# Side-chain replacements in a minibinder directed at a RelE/StbE family toxin

A phenylalanine projects from a loop of the target, a RelE/StbE family addiction module toxin. Next to it lie strands bearing aliphatic side chains, bordered by arginines and acidic residues. A minibinder of 93 residues is modelled with its second and third helices across this surface. All structures described here, and all shifts in binding, come from computation and not from experiment.

Target sequence: MAYEIIWQPRATNAAVRFLQEDPQGLAAVYEAVDALGEDPRPRGSFAFGSTDIRRLHVGDYRVLYVIEEAVIRIIVTSLGRVPG

Starting binder sequence: DKVFKGLSKKETEILKEALIKGSKILEKISKVKGPDQLPVFEEGSDIFLDGASKILEIDKKHLKNKALKDLLILWLNYLGDADLKVDELEAAQ

In silico complex, binder last:
Amino acid sequence: MAYEIIWQPRATNAAVRFLQEDPQGLAAVYEAVDALGEDPRPRGSFAFGSTDIRRLHVGDYRVLYVIEEAVIRIIVTSLGRVPG
Amino acid sequence: DKVFKGLSKKETEILKEALIKGSKILEKISKVKGPDQLPVFEEGSDIFLDGASKILEIDKKHLKNKALKDLLILWLNYLGDADLKVDELEAAQ
Repeated sequence: MAYEIIWQPRATNAAVRFLQEDPQGLAAVYEAVDALGEDPRPRGSFAFGSTDIRRLHVGDYRVLYVIEEAVIRIIVTSLGRVPG
Repeated sequence: DKVFKGLSKKETEILKEALIKGSKILEKISKVKGPDQLPVFEEGSDIFLDGASKILEIDKKHLKNKALKDLLILWLNYLGDADLKVDELEAAQ
């Protein structure tokens, strides 16, 4: 059963800005986040003290998300980019 | 307050402590400049992570409390901002 992925407005707004600046990098982010629906804890994802609060690394991007196991849902809370 | 609705006394105390620590570090973050920034944002990342972890464990037991979910999201945003800032400051060295 695939997890439902909910993007919070703050994360969506960041994605829109980054898409304009770095369309290929953002395409990789979307692909990696979409894949979380089938595998919420992939090798490129790191736990933050809890196995349910995670940071996904995609190139220069960092995606913070939380897993709601009881309702099979992932909430993407923020998206950031570390300059290179 | 709606965020405390239905919480046990223990859960309420845990939540209040997280809010107090978060407020204090937000004030410290708002004032920091220059080379002192890195350790302050590192401290902020640790405090927001601890708070978010505790709020998450409470939220799991109170899934219909929307105010509590909103608070969890807010703390996760603070964590993300602090964590990203640490990465930015380290990359600038």

Each variant is compared with the parent sequence, meaning the best design up to that point. Replacements are always made in the binder.

(1) The A52G variant is predicted to bind far more weakly than the parent sequence. In helix 2 of the binder, A52 only grazes target I53, yet with glycine there the complex can no longer be modelled reliably. So slight a contact hardly explains so large an effect. Glycine favors helices much less than alanine does, and it may unsettle helix 2 or leave a gap where the methyl group sat. Alanine is retained.

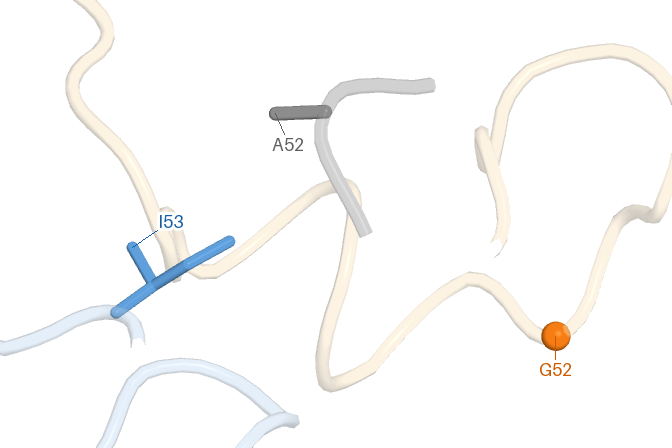
A52G laid onto the parent's pose beside target I53, with the old side chain in gray, the new one in orange and the target residue in blue. Dashes in these pictures mark polar contacts in a single prediction; the discussion ignores those that don't recur across predictions.

(2) Should L76Q be made, recognition of the target is predicted to deteriorate sharply. Binder L76, in helix 3, rests against I53, V66 and T77 on the target's strands, whereas the glutamine variant finds no dependable binding position. The likely cause is that a polar amide pays to shed its water and gains little from this largely nonpolar patch. The parent sequence stands.

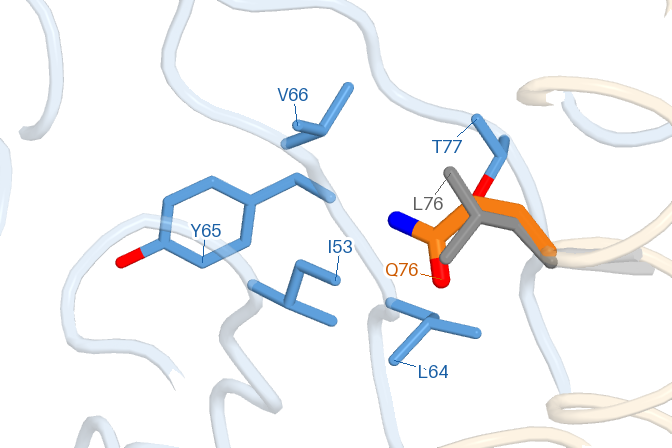
L76Q with target I53, L64, Y65, V66 and T77.

(3) For K69A, binding is expected to fall. Binder K69, in helix 3, forms a salt bridge with target E68, although it also lies near the positive charge of target R73. Alanine makes no lasting contact with either, and binder I73 parts from target I75. The attraction to the glutamate appears to outweigh any repulsion from the arginine, and lysine stays.

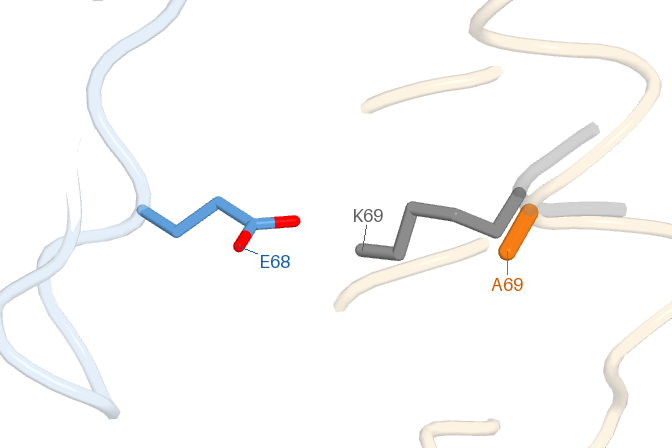
K69A with target E68.

(4) Predicted affinity following K60H turns out lower. From helix 2, binder K60 pairs its charge with D52 in a target loop, while histidine merely brushes target D52, I67 and E68. Being shorter and mostly uncharged at neutral pH, histidine is probably a poor partner for this acidic edge of the site. The replacement is dropped.

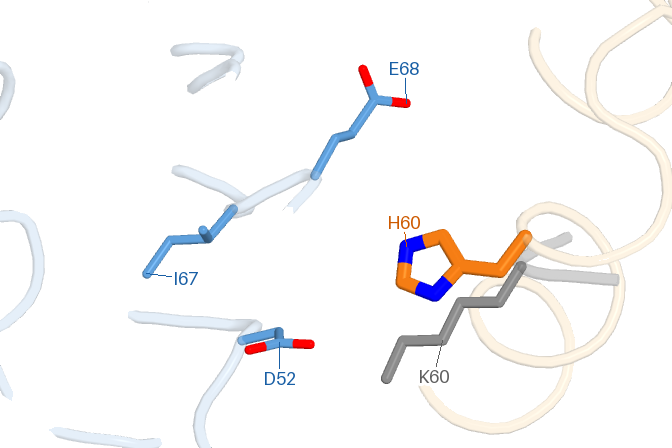
K60H with target D52, I67 and E68.

(5) In this binder, D83S greatly boosts computed binding. The aspartate, in helix 3, lies against target F48 and forms a salt bridge with target R55. Serine keeps the contact with the ring and hydrogen-bonds to the arginine instead. One reading is that a carboxylate is costly to bury beside an aromatic ring, whereas a small neutral hydroxyl engages the arginine more cheaply, particularly as binder D87 already offers it a countercharge. D83S enters the parent sequence.

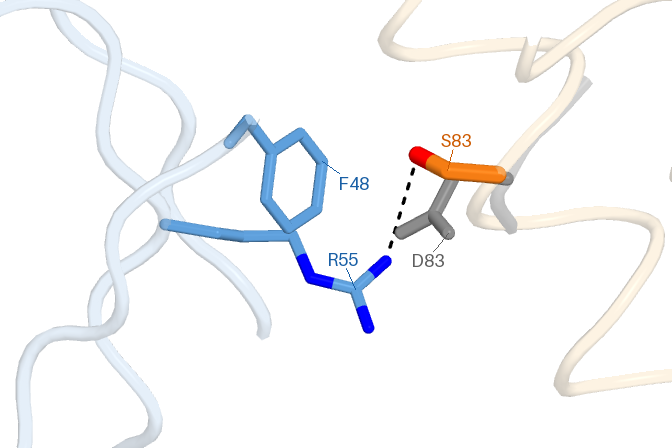
D83S with target F48 and R55.

(6) Once K69Y and D87F are introduced together, the binder is predicted to hold the target far more loosely. Both positions lie in helix 3. Tyrosine gives up the salt bridge to target E68 and only skims that residue and target Q8, R73 and I75. Phenylalanine leans on target R55 but forfeits the aspartate's salt bridges to target R55 and R62, along with its contact with target V82. In addition, binder I73 leaves target I75, and binder E57 approaches the similarly charged target D52. The loss of charge pairing plausibly explains the result, though the damage cannot be apportioned between the replacements. Neither is kept.

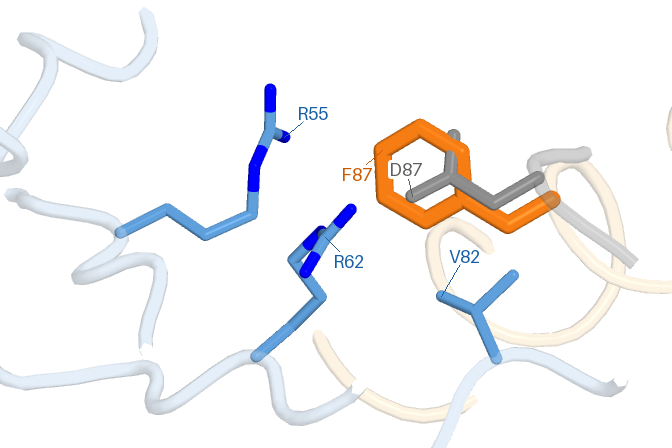
D87F with target R55, R62 and V82.

(7) The K60Y variant is predicted to show weaker binding than the parent sequence. The lysine's salt bridge to target D52 gives way to hydrogen bonds from tyrosine to that aspartate and to the backbone of target I67. Taken with the histidine variant, this suggests that neutral polar contacts do not make up for a positive charge here. Binder K60 remains.

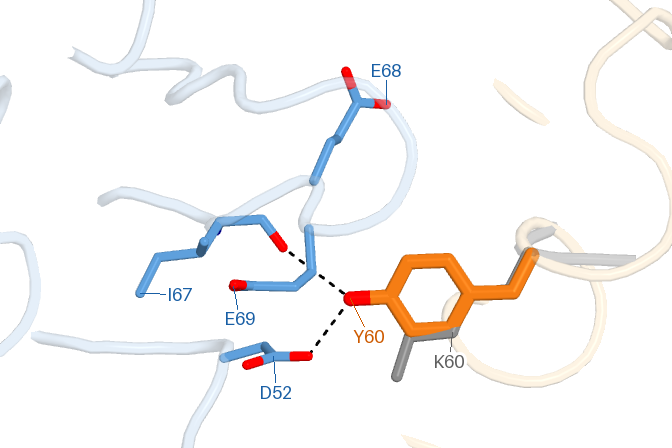
K60Y with target D52, I67, E68 and E69.

(8) Should L84E be made, modelled recognition of the target will deteriorate. Binder L84, in helix 3, covers target G80 and V82, and glutamate keeps only the glycine contact. Its neighbors are disturbed as well: binder S83 loses its hold on target F48 and R55, and binder D87 its salt bridge to target R62. Farther off, binder L49 meets target I53 and binder E57 nears target D52. Despite the nearby arginines, this spot seems to suit a nonpolar side chain, perhaps because another carboxylate crowds binder D87. Leucine is retained.

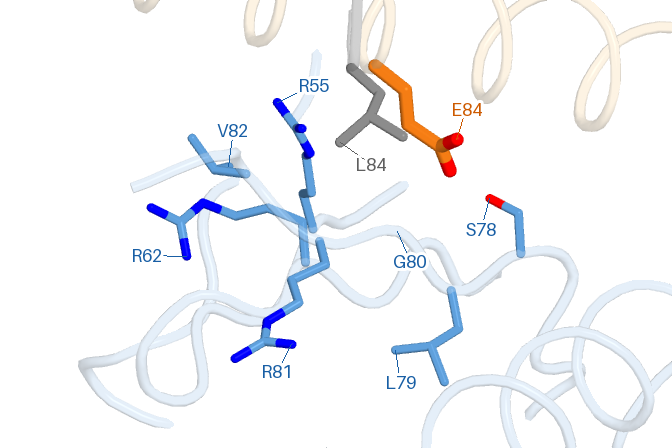
L84E with target R55, R62, S78, L79, G80, R81 and V82.

(9) For K69S, binding is expected to decline. Like alanine, serine forms no persistent contact with the target, so the salt bridge to target E68 disappears, and binder I73 again separates from target I75. Polarity alone is apparently insufficient, and the position probably depends on the reach and charge of lysine. The parent sequence is unchanged.

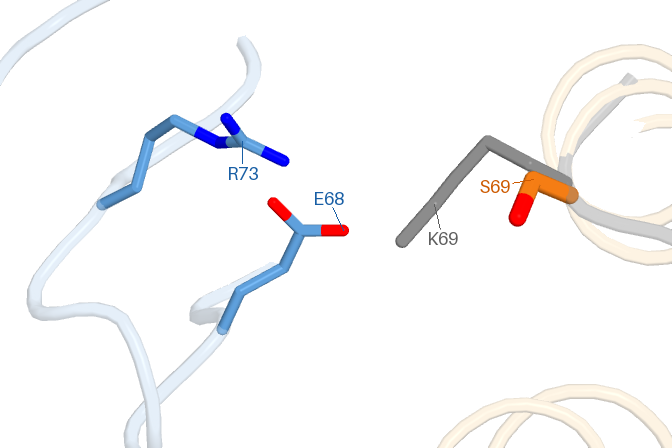
K69S with target E68 and R73.

(10) Computed affinity following A18V turns out essentially unchanged. Binder position 18 belongs to helix 1, where neither alanine nor valine engages the target. Binder L76 picks up a contact with target L64, but to no evident benefit. The larger side chain seems to be tolerated, and it is not carried forward.

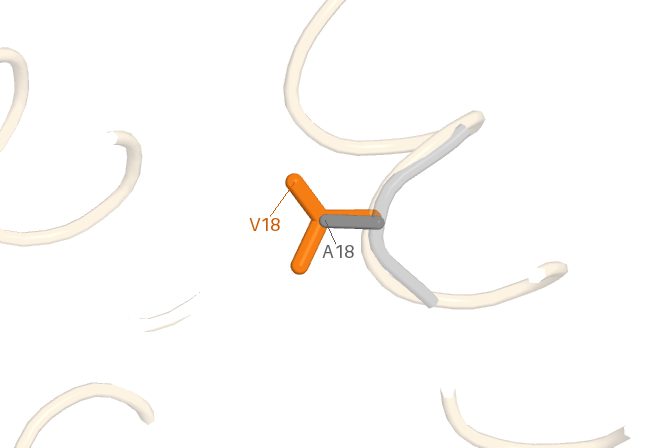
A18V, with no target residue near enough to be drawn.

(11) In this binder, L15I and L19R together are predicted to boost binding. Both sit in helix 1 and have no sustained contact with the target before or after. Elsewhere, binder L84 gains a contact with target R62, while binder E57 moves toward the negative charge of target D52. These shifts do not clearly explain the gain. An indirect effect on how the binder's helices fit together is possible, but neither replacement can be credited alone. Both join the parent sequence.

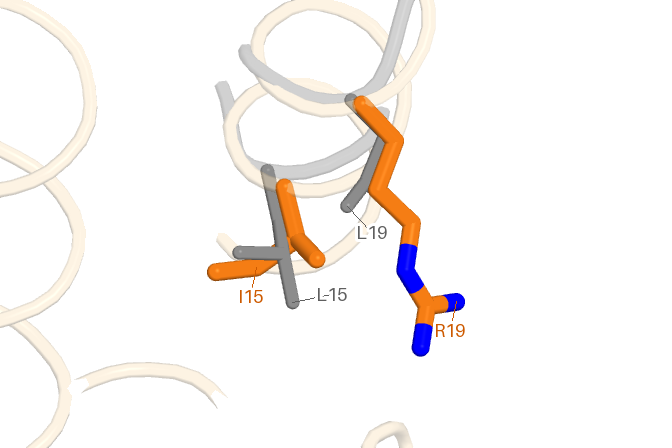
L15I and L19R, with no target residue near enough to be drawn.

(12) Once L76K is introduced, the binder is expected to grip the target far more loosely. Leucine had been seated among target I53, V66 and T77, and with lysine no trustworthy arrangement of the complex emerges. Although lysine has a long aliphatic stem, its charged tip is presumably too costly to bury. The result parallels that for glutamine and points to a need for a hydrophobic side chain. Binder L76 stays.

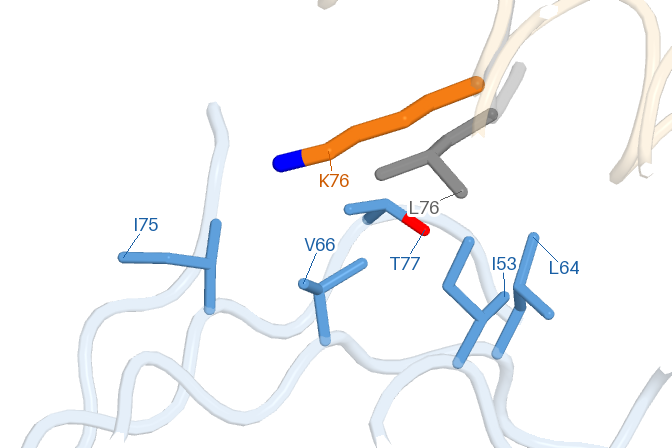
L76K with target I53, L64, V66, I75 and T77.

(13) The S45V variant is expected to bind on par with the parent sequence. Neither side chain at this helix 2 position makes regular contact with the target. The hydrogen bond from binder S83 to target R55 and the salt bridge from binder D87 to target R62 both lapse without apparent cost, which cautions against resting the explanation of D83S or L84E on those bonds alone. Serine is kept.

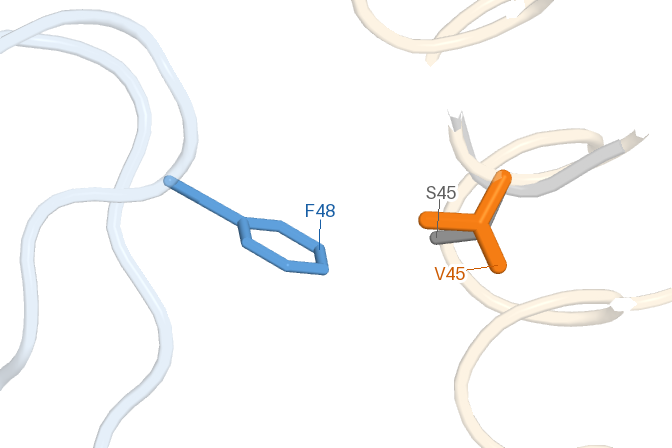
S45V with target F48.

(14) Should S53L and N77E both be made, predicted recognition of the target will continue much as before. In helix 2, serine lightly touches target F48, S50 and I53, whereas leucine settles against target G49, S50 and I53. In helix 3, glutamate preserves the asparagine's contact with target R10, adds a salt bridge to it and reaches target T77. Meanwhile, binder E57 and D59 draw away from the acidic target residues D52 and E68, respectively, but binder K60 loses its salt bridge to target D52. Gains and losses may cancel, although the separate effects are unknown. The pair is not adopted.

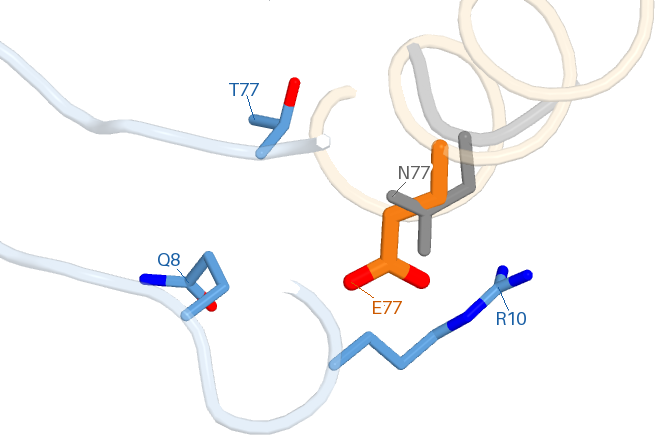
N77E with target Q8, R10 and T77.

(15) For K60Y, now made in a parent sequence carrying L15I and L19R, binding is again expected to fall. The salt bridge to target D52 is lost, and this time tyrosine has only a glancing contact with target E69. Binder E57 also moves away from target D52, which does not rescue the variant. Since tyrosine fares worse in either placement, the missing positive charge is the likeliest common cause. Lysine is retained.

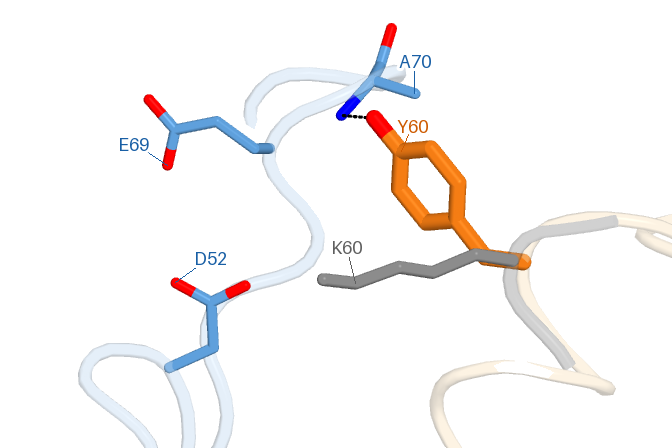
K60Y with target D52, E69 and A70.

(16) Modelled affinity following L49A turns out higher. Binder position 49, in helix 2, lies against target F48 whether it holds leucine or alanine. With the smaller residue, binder S53 comes to rest on target G49 and hydrogen-bonds to its backbone, and binder L76 extends its contacts to target L64. Trimming the side chain may let helix 2 sit closer to the target's loop. Binder I73 loses target I75 here too, which suggests that this contact is not the main reason the replacements of binder K69 fare poorly. L49A is carried forward.

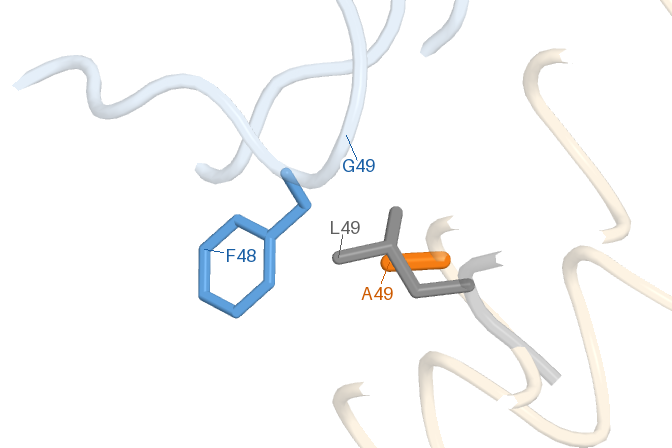
L49A with target F48 and G49.

The best design overall is variant 16, which combines L15I, L19R, L49A and D83S. It is predicted to bind far better than the starting design, and its interface is modelled with confidence.

Final binder sequence: DKVFKGLSKKETEIIKEARIKGSKILEKISKVKGPDQLPVFEEGSDIFADGASKILEIDKKHLKNKALKDLLILWLNYLGDASLKVDELEAAQ

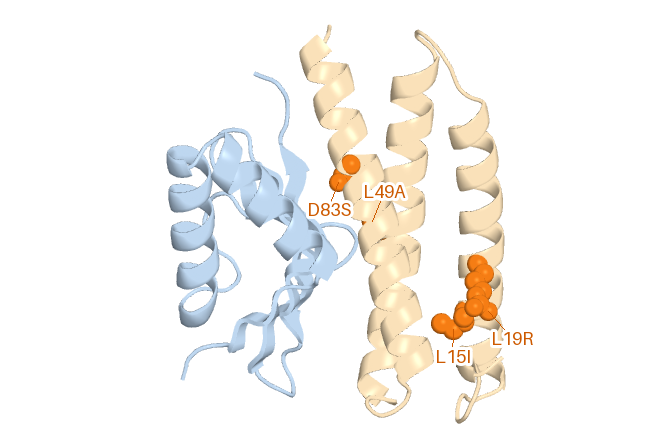
The whole final complex, with the target in pale blue, the binder in pale orange and the side chains that differ from the start as orange spheres.

Against this target, the predictions favor a hydrophobic center with small side chains beside the loop phenylalanine. Binder L76 anchors that center on target I53, L64, V66 and T77, flanked by binder L56 and L79, which are not varied here. Next to target F48, alanine is preferred to leucine at binder position 49, and serine to aspartate at position 83. Binder position 52 is better served by alanine than by glycine, and position 84 by leucine than by glutamate. Away from the interface, binder I15 and R19 are favored as a pair, for reasons the contacts leave open.

Around the rim, the predictions favor complementary charges, with lysines at binder positions 60 and 69 facing target D52 and E68. Binder D87 pairs with target R55 and R62, and binder D81 with target R10, although no variant isolates the contribution of either aspartate. The changes to avoid are a polar or charged residue at binder position 76, glycine at 52, acidic residues at 83 or 84, and neutral substitutes for those lysines. A salt bridge is not an advantage in every setting, and beside the target's aromatic ring the computed preference is for a small, uncharged side chain.